# An antibody Fv against a DUF5615 protein

Our target is a DUF5615 domain-containing protein from Cyanophyceae: MKILLDECIDRRLTQEFAPYSHLELETVRSMGWTGIKNGQLLKLVAANFDVFITVDQGMRHEQNLKQFELIIVILKTFSNRLTDLREVVPQIVESLDKAERGKAILISQT

Our starting binder is this antibody Fv: VH: EVQLQQFGAELVKPGASVKISCKASGYSFLPHKIDWVKQSHGKSLEWIGDILPAFGETVYNQKFKGKATLTVDKSSSTAYMELRSLTSEDTAIYYCARFFGSAFDHWGQGTSVTVSS VL: DIVMTQSPSSLSVSAGEKVTMSCKSSQSLLDEPQGYNYLAWYQQKPGQPPKLLISGASTRASGVPDRFTGSGSGTDFTLTISSVQAEDLAVYYCQNLLQTPFTFGAGTKLELK

In silico complex, binder last:
């Protein structure tokens, strides 16, 4: 399962997925996709990845998510710092087992 | 295996143009940028620009705008660079490289362009 | 443009010796939101294209021997070869990957005595 982390997510978060050998992680920046506009970005992501993880809660309201057949994971953490983001990694992995393509999943830190 | 195949040499006249190729294999061509780099004899490496094959979008080093034009042929997984209005200053080795992992992780063997005086 | 300054321009050492070389950028290559230094090191042997050694200032590329170590952050970066071998004779380049143009240093040439 191929997962792309959005541009503003700390790249070190990829390391927190190391225990999950069935997951392959990349970032928008490592792909060289910075500056690509949202519509074109989602087309690239959907063609090359199974999952897109973002902290942009506005993504819940993006039109046409279902047409991309992409699992969107939206993180709501106390901050965007690695210490907070790593806390939700087990929840992210667990949610992917039941996820439906073309839908957004909200993962909240509590 | 990721490979970027370039052919070895072009001898060209001043004022002419040359179009050099970079054939990609062993990976998905469309989502990965191809960057072009110039190396003059006894000099460092200069970044020319890149192209994203999926959309044909390009970014150029301002120094090479008007000199270089980057294109792709999606059906053959081939990137091209055309150098126009050639002078002796354009005599160099030209590399293509794949952008991945925020680095140029694979390079072609280079094409030597010699502009005859 | 971000200027990359490498020093020394050349080194002459005996096999088995430790080598260090410097790369300094005119601007910080640390992207604070990403927590990442956008700096790569390349090795270029005579008659060959450059080969990626290090990305992100400190991450070895696949197949690169453990004797190669990248370190530093922000504006000051170092490449270290802990025990130089004959096959390490090359020119070493650093590169800015934070913003375009993706500029290179002038290189450090490594020679054996």
């Amino acid at each position: 399962m191929k997962i792309l982390l959005d541009e503003c997510i700390d790249r070190r978060l990829t390391q927190e997925f190391a225990p999950y050998s069935h997951l392959e992680l990349e970032t928008v920046r490592s792909m060289g996709w910075t500056g690509i506009k949202n519509g074109q970005l989602l087309k690239l992501v959907a063609a090359n990845f199974d999952v897109f993880i973002t902290v942009d809660q506005g993504m819940r309201h993006e039109q046409n998510l279902k047409q991309f057949e992409l699992i969107i994971v939206i993180l709501k953490t106390f901050s965007n710092r690695l210490t907070d983001l790593r806390e939700v990694v087990p929840q992210i992995v667990e949610s992917l087992d039941k996820a439906e393509r073309g839908k957004a999943i909200l993962i909240s830190q509590t | 295996e990721v490979q970027l195949q370039q052919f070895g040499a072009e001898l060209v006249k001043p004022g002419a143009s040359v179009k050099i190729s970079c054939k990609a294999s062993g990976y998905s061509f469309l989502p990965h940028k191809i960057d072009w780099v110039k190396q003059s004899h006894g000099k460092s490496l200069e970044w020319i620009g890149d192209i994203l094959p999926a959309f044909g979008e390009t970014v150029y080093n301002q120094k090479f705008k008007g000199k270089a034009t980057l294109t792709v042929d999606k059906s053959s997984s081939t990137a091209y660079m055309e150098l126009r209005s050639l002078t002796s200053e354009d005599t160099a080795i030209y590399y293509c490289a794949r952008f991945f992992g925020s680095a140029f992780d694979h390079w072609g063997q280079g094409t030597s362009v010699t502009v005859s005086s | 443009d971000i200027v990359m300054t490498q020093s020394p321009s050349s080194l002459s050492v005996s096999a088995g010796e430790k080598v260090t070389m410097s790369c300094k950028s005119s601007q910080s290559l640390l992207d604070e939101p990403q927590g990442y230094n956008y700096l790569a090191w390349y090795q270029q042997k005579p008659g060959q294209p450059p080969k990626l050694l290090i990305s992100g200032a400190s991450t070895r590329a696949s197949g690169v021997p453990d004797r190669f170590t990248g370190s530093g952050s922000g504006t000051d970066f170092t490449l270290t070869i802990s025990s130089v071998q004959a096959e390490d004779l090359a020119v070493y380049y650093c590169q800015n990957l934070l913003q375009t143009p993706f500029t290179f240093g002038a290189g450090t040439k490594l020679e054996l005595k």

Numbering runs sequentially along each chain. All structures and binding effects here are computed estimates, untested by experiment.

Let's look at the site. The light chain faces the target's R11 and R29. Heavy-chain CDR-H3 lies across target E26, S30 and M31, while CDR-H1 and CDR-H2 reach target W33, Q40, L44 and N48.

## The light-chain loops and CDR-H1

We begin with heavy-chain S28->D and light-chain Y38->T, a pair predicted to be neutral for binding. Threonine loses the tyrosine's hydrogen bond to target R11 but still rests against R29. Aspartate, like serine, only grazes target N48. We keep the starting design.

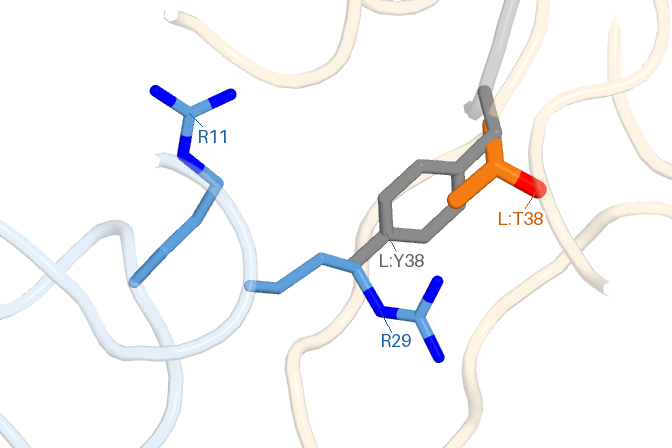
Light-chain Y38->T beside target R11 and R29, with the old side chain gray, the new one orange and target residues blue. Dashes in these pictures mark polar contacts in a single prediction; a bond that most other predictions lack is treated as absent in the text.

For light-chain Q34->D and Y38->Q, the modeled complex suggests unchanged binding. Aspartate forms a salt bridge with target R11, but hydrogen bonds from both original residues disappear. Gain and loss may cancel.

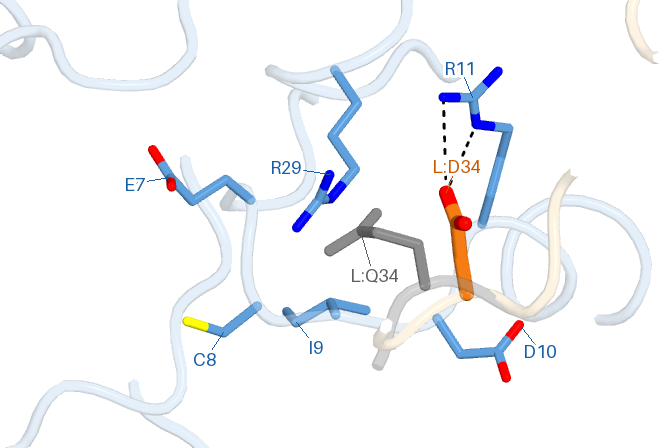
Light-chain Q34->D near target E7, R11 and R29.

Incorporating heavy-chain P31->L and F100->L is expected to reduce affinity. Leucine 31 shifts its packing from target W33 toward A47, and leucine 100 keeps target M31 but no longer reaches E26. Either change could be responsible.

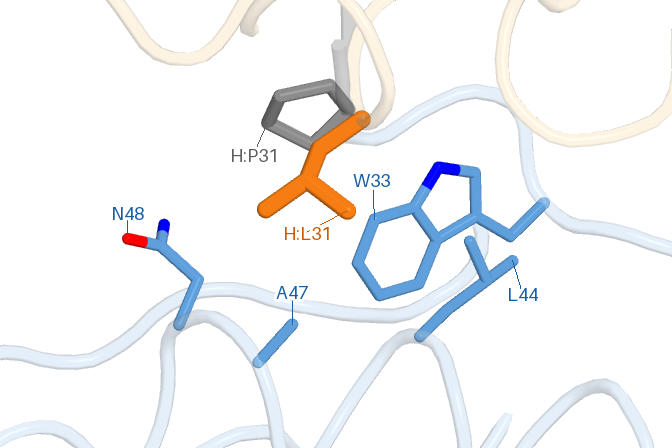
Heavy-chain P31->L near target W33, A47 and N48.

## CDR-H3 and the target's charged residues

The candidate bearing heavy-chain L52->F and S102->W with light-chain G35->Q and L97->M is predicted to underperform the starting design by far. It cannot be placed reliably on the target, leaving no new contacts to read. Serine 102 normally hydrogen bonds to target R11, R29 and S30, where tryptophan may not fit.

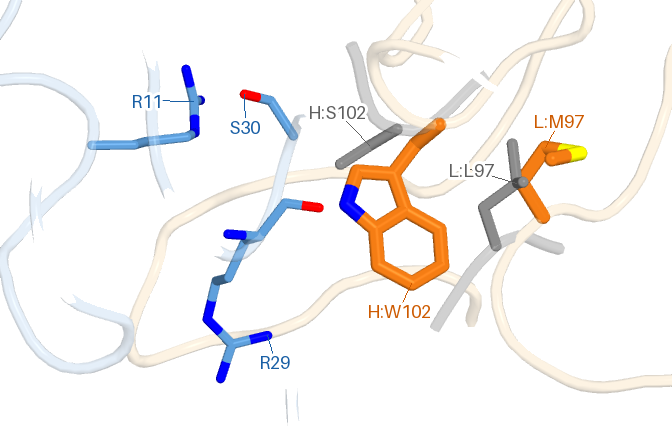
Heavy-chain S102->W and light-chain L97->M near target R11, R29 and S30.

With heavy-chain G101->R and light-chain L98->E introduced, predicted affinity rises. Both positions keep their backbone hydrogen bonds, to target S30 and R29 respectively. Now arginine adds a salt bridge to target E26, and glutamate adds one to R29. Matching charges is the likely benefit, though we cannot divide the credit. We carry both edits forward as the best design so far.

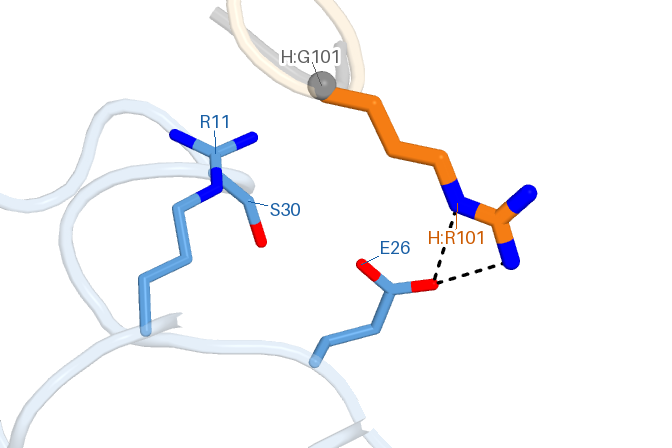
Heavy-chain G101->R near target R11, E26 and S30.

Next, heavy-chain R101->T with light-chain Y36->E is computed to be detrimental. Threonine keeps the backbone bond to target S30 but gives up E26. Glutamate's new salt bridge to target R11 apparently fails to compensate.

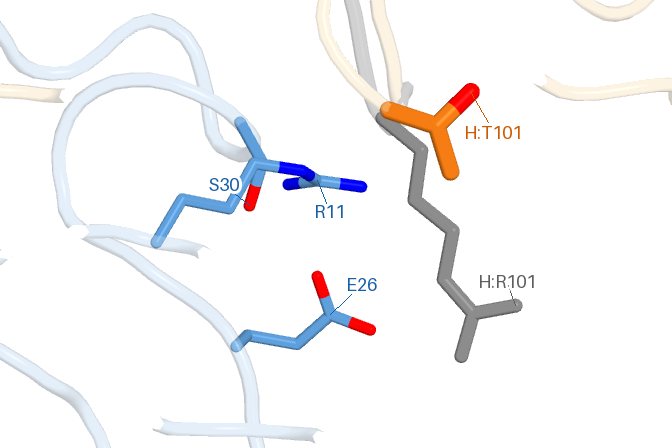
Heavy-chain R101->T near target E26 and S30.

Now take heavy-chain F55->L and R101->I with light-chain P33->N and Y36->M. Modeling suggests looser binding than in the best design so far. Again the bridge to target E26 goes. Leucine 55 also lets go of target Q40 and L44, and asparagine 33 loses a backbone bond to R12, while methionine 36 stays against R11.

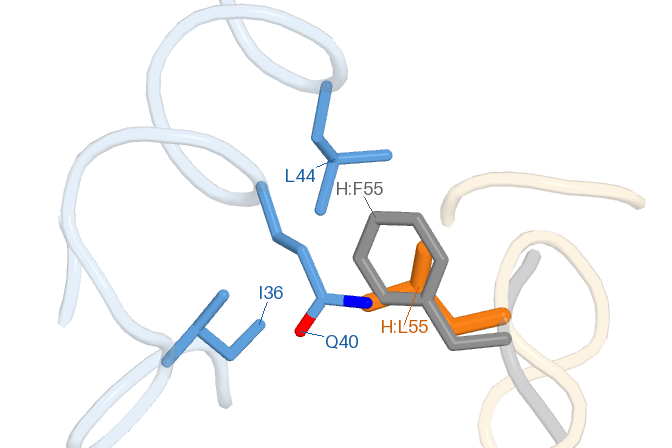
Heavy-chain F55->L near target I36, Q40 and L44.

Light-chain Y36->D and Y38->G should, by prediction, reduce affinity. Aspartate pairs with target R11, but glycine abandons the tyrosine's packing and hydrogen bond with R29. Once more, an added salt bridge is no guarantee.

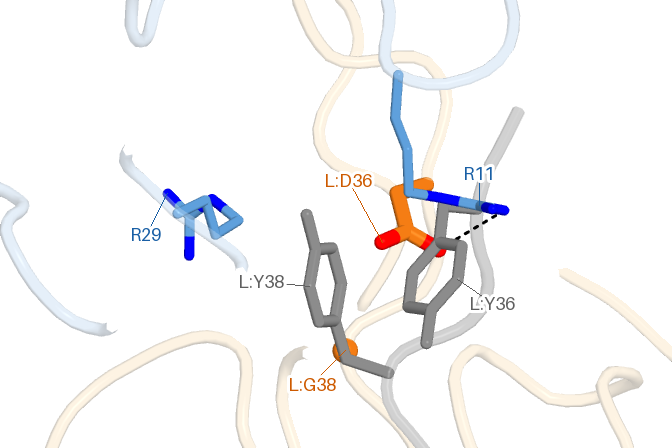
Light-chain Y36->D and Y38->G beside target R11 and R29.

A candidate with heavy-chain S28->I and S102->L plus light-chain P33->V and Y38->F trails the best design so far in the predictions. Leucine 102 and phenylalanine 38 both touch target R29 but lack the hydroxyls that bonded to R11 and R29, respectively. Valine 33 loses the backbone bond to target R12, and isoleucine 28 finds no stable partner. The lost polar contacts are a plausible cause.

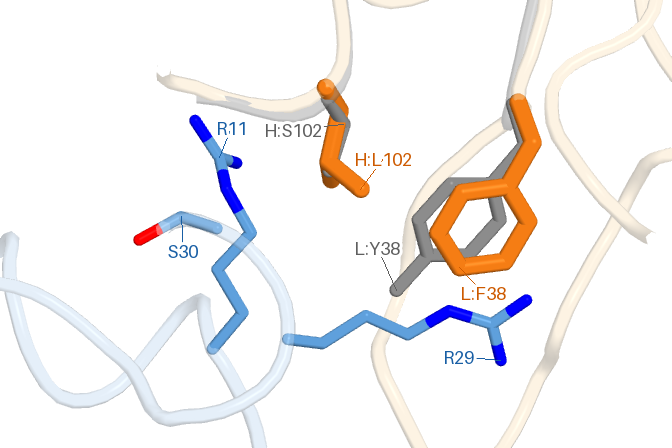
Heavy-chain S102->L and light-chain Y38->F near target R11, R29 and S30.

With heavy-chain F100->L and S102->K, predicted affinity falls sharply, and no trustworthy bound arrangement emerges. We can only infer why: the ring against target E26 and M31 is gone, and a long, positive lysine replaces the serine beside target R11.

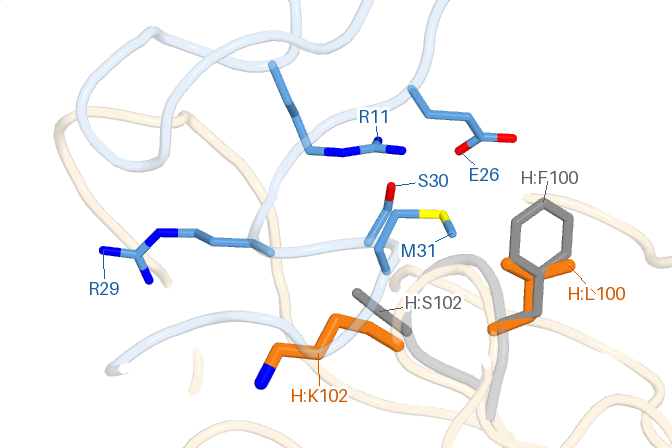
Heavy-chain F100->L and S102->K near target R11, E26 and M31.

## CDR-H2 and the neighboring nonpolar contacts

Heavy-chain P31->A, A54->L and F55->L with light-chain Q34->N come out neutral for predicted binding. Leucine 54 picks up target L44 as position 55 releases it, a possible compensation. Alanine 31 keeps the backbone bond to target W33, while the shorter asparagine loses bonds to E7 and I9. We stay with the best design so far.

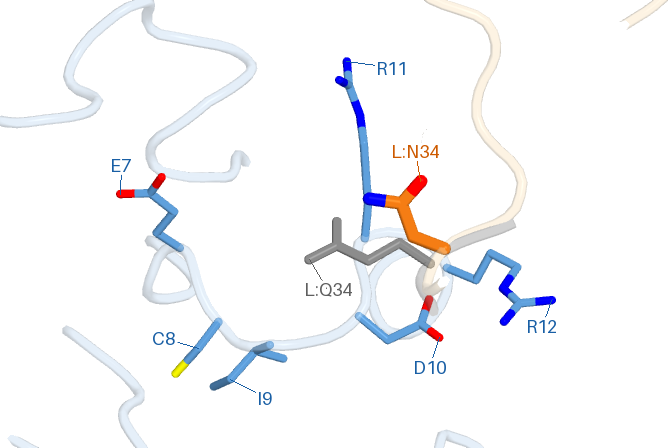
Light-chain Q34->N along target E7 through R12.

The modeled complex suggests that heavy-chain F55->Y and F99->L leave binding about the same. Tyrosine adds a hydrogen bond to the backbone of target Q40, while leucine loses M31 and only brushes G32. These effects may offset each other, and neither edit is kept.

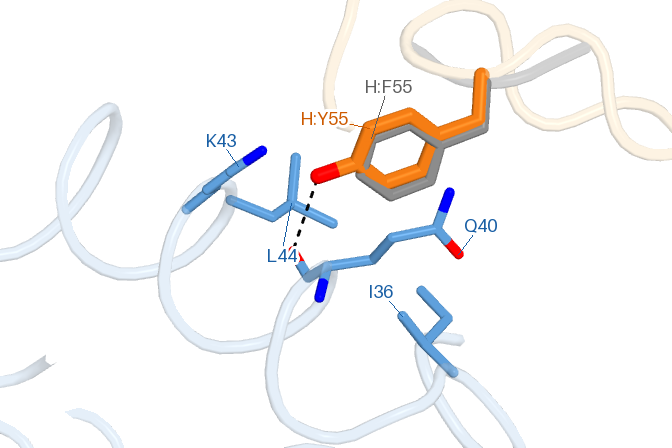
Heavy-chain F55->Y near target I36, Q40 and L44.

Incorporating heavy-chain L52->W and F100->I is expected to reduce affinity greatly, and the binder's position becomes uncertain. Tryptophan may crowd the space where leucine meets target W33, and isoleucine may be a poor substitute for the ring over E26 and M31.

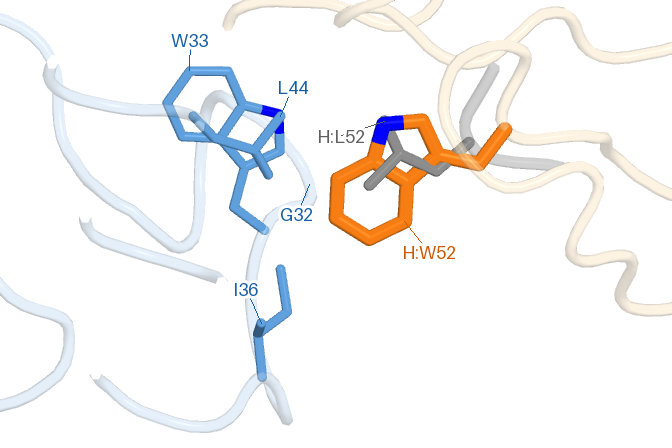
Heavy-chain L52->W near target G32, W33, I36 and L44.

The binder bearing heavy-chain F100->G and light-chain G35->V is predicted to fall far behind the best design so far. Valine gains contact with target R12, but glycine leaves E26 and M31 without their aromatic partner. That missing ring is a likely contributor.

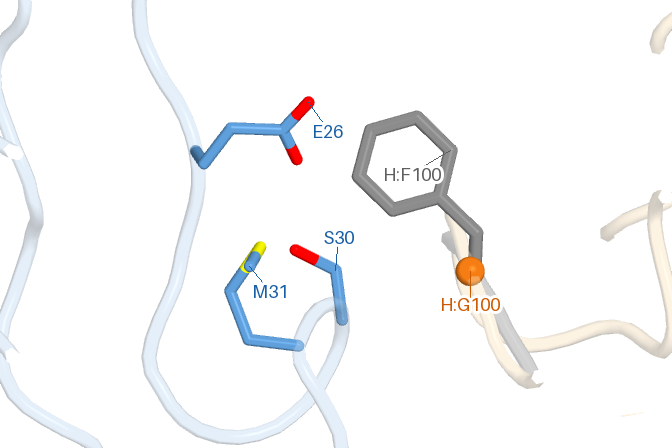
Heavy-chain F100->G near target E26, S30 and M31.

With heavy-chain F55->L and E57->L plus light-chain P33->L and Q99->E, computed affinity rises. Leucine 55 retains only target I36, and leucines 57 and 33 make just glancing contact. Glutamate 99 approaches target R29, a suitable charge match, and light-chain Y38 regains its hydrogen bond to R11. The contacts don't clearly explain the gain. All these edits go forward in the best design so far.

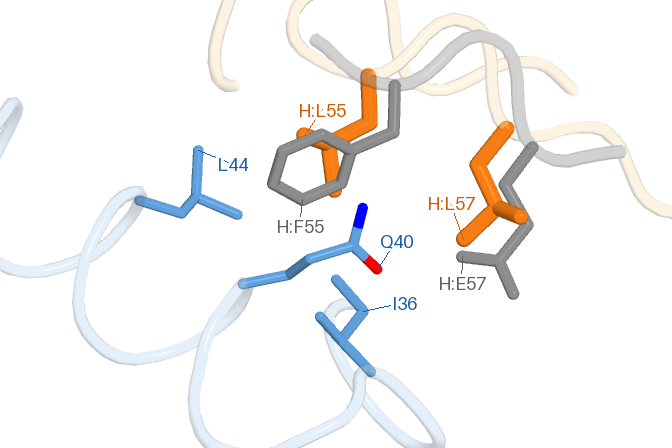
Heavy-chain F55->L and E57->L near target I36, Q40 and L44.

## CDR-H1 and the tip of CDR-L1

Heavy-chain P31->E, K33->N and R101->L with light-chain L33->T are predicted to be strongly detrimental. Glutamate keeps the proline's contacts, asparagine bonds to the backbone of target G32, and threonine meets C8. Leucine 101, however, cannot bridge to target E26 and also loses a backbone bond to R11, making it our main suspect.

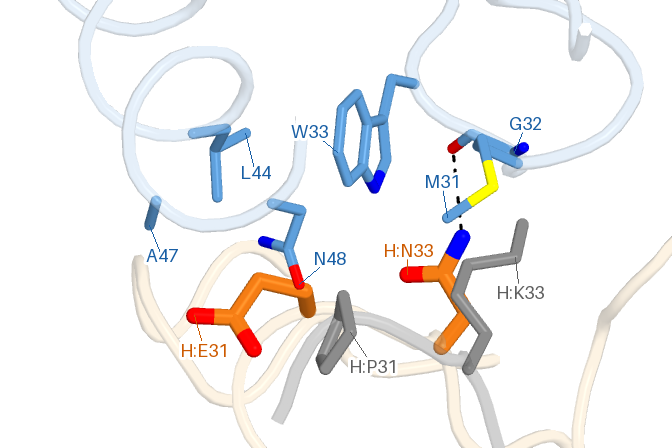
Heavy-chain P31->E and K33->N near target G32, W33 and N48.

Modeling suggests that heavy-chain P31->L and F99->G loosen binding relative to the best design so far. Leucine adds packing against target W33, but glycine vacates M31 and G32. Since the candidate with leucine at 99 holds level, some bulk there may be enough.

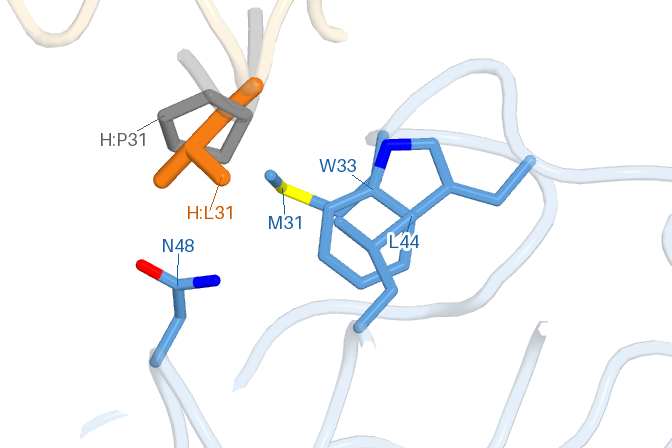
Heavy-chain P31->L near target M31, W33 and N48.

Incorporating light-chain L33->F and Q34->N is not expected to alter affinity. Phenylalanine reaches target C8 and N80, while asparagine gives up hydrogen bonds to E7 and R11. The trade looks even, so we keep neither edit.

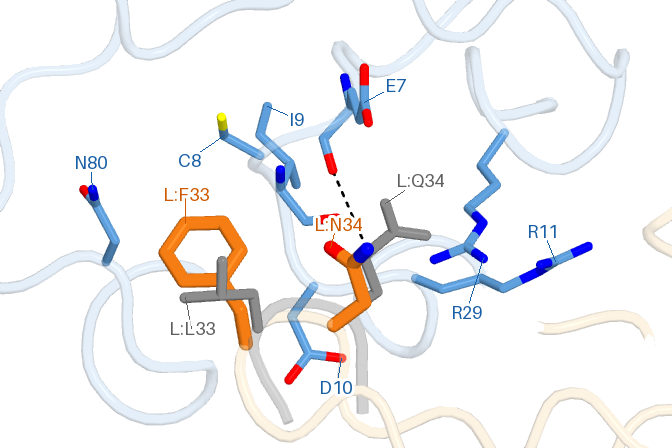
Light-chain L33->F and Q34->N near target E7, C8, R11 and N80.

## What this target wants

The best design overall carries heavy-chain F55->L, E57->L and G101->R with light-chain P33->L, L98->E and Q99->E. Its interface is modeled with confidence, and it is predicted to bind better than the start.

Here is its sequence: VH: EVQLQQFGAELVKPGASVKISCKASGYSFLPHKIDWVKQSHGKSLEWIGDILPALGLTVYNQKFKGKATLTVDKSSSTAYMELRSLTSEDTAIYYCARFFRSAFDHWGQGTSVTVSS VL: DIVMTQSPSSLSVSAGEKVTMSCKSSQSLLDELQGYNYLAWYQQKPGQPPKLLISGASTRASGVPDRFTGSGSGTDFTLTISSVQAEDLAVYYCQNLEETPFTFGAGTKLELK

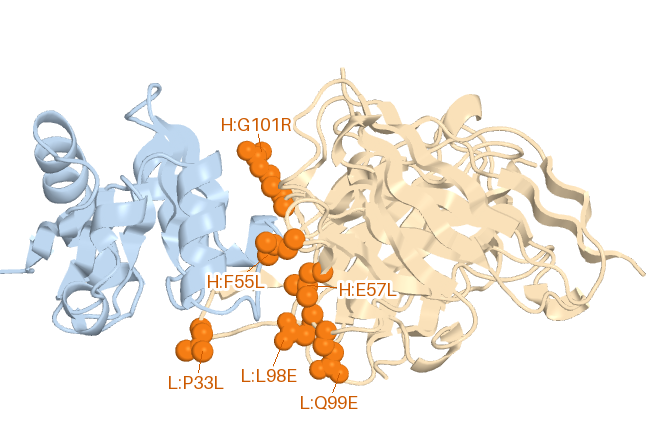
The final complex, with the target pale blue, the binder pale orange and side chains that differ from the start as orange spheres.

So what do the predictions favor? Edits always come in groups here, so our reading of any one position is an inference.

They favor matched charges: heavy-chain R101 against target E26, and light-chain E98 and D31 against target R29. They favor aromatic heavy-chain F100 over target E26 and M31, a substantial nonpolar side chain at neighboring 99, and small, polar heavy-chain S102 bonding to target R11. Every candidate replacing F100, R101 or S102 is predicted to lose ground.

Around that core, they favor heavy-chain L52 against target W33, a compact residue at heavy-chain 31, and light-chain Y36 against target R11. Light-chain 38 tolerates tyrosine, threonine or glutamine, all able to hydrogen bond. Heavy-chain 55 and light-chain 33 and 34 look more forgiving.

The predictions argue against aromatics at heavy-chain 52, bulk at heavy-chain 102 or light-chain 35, glycine in place of an interface ring, and a new salt bridge bought at the cost of established contacts.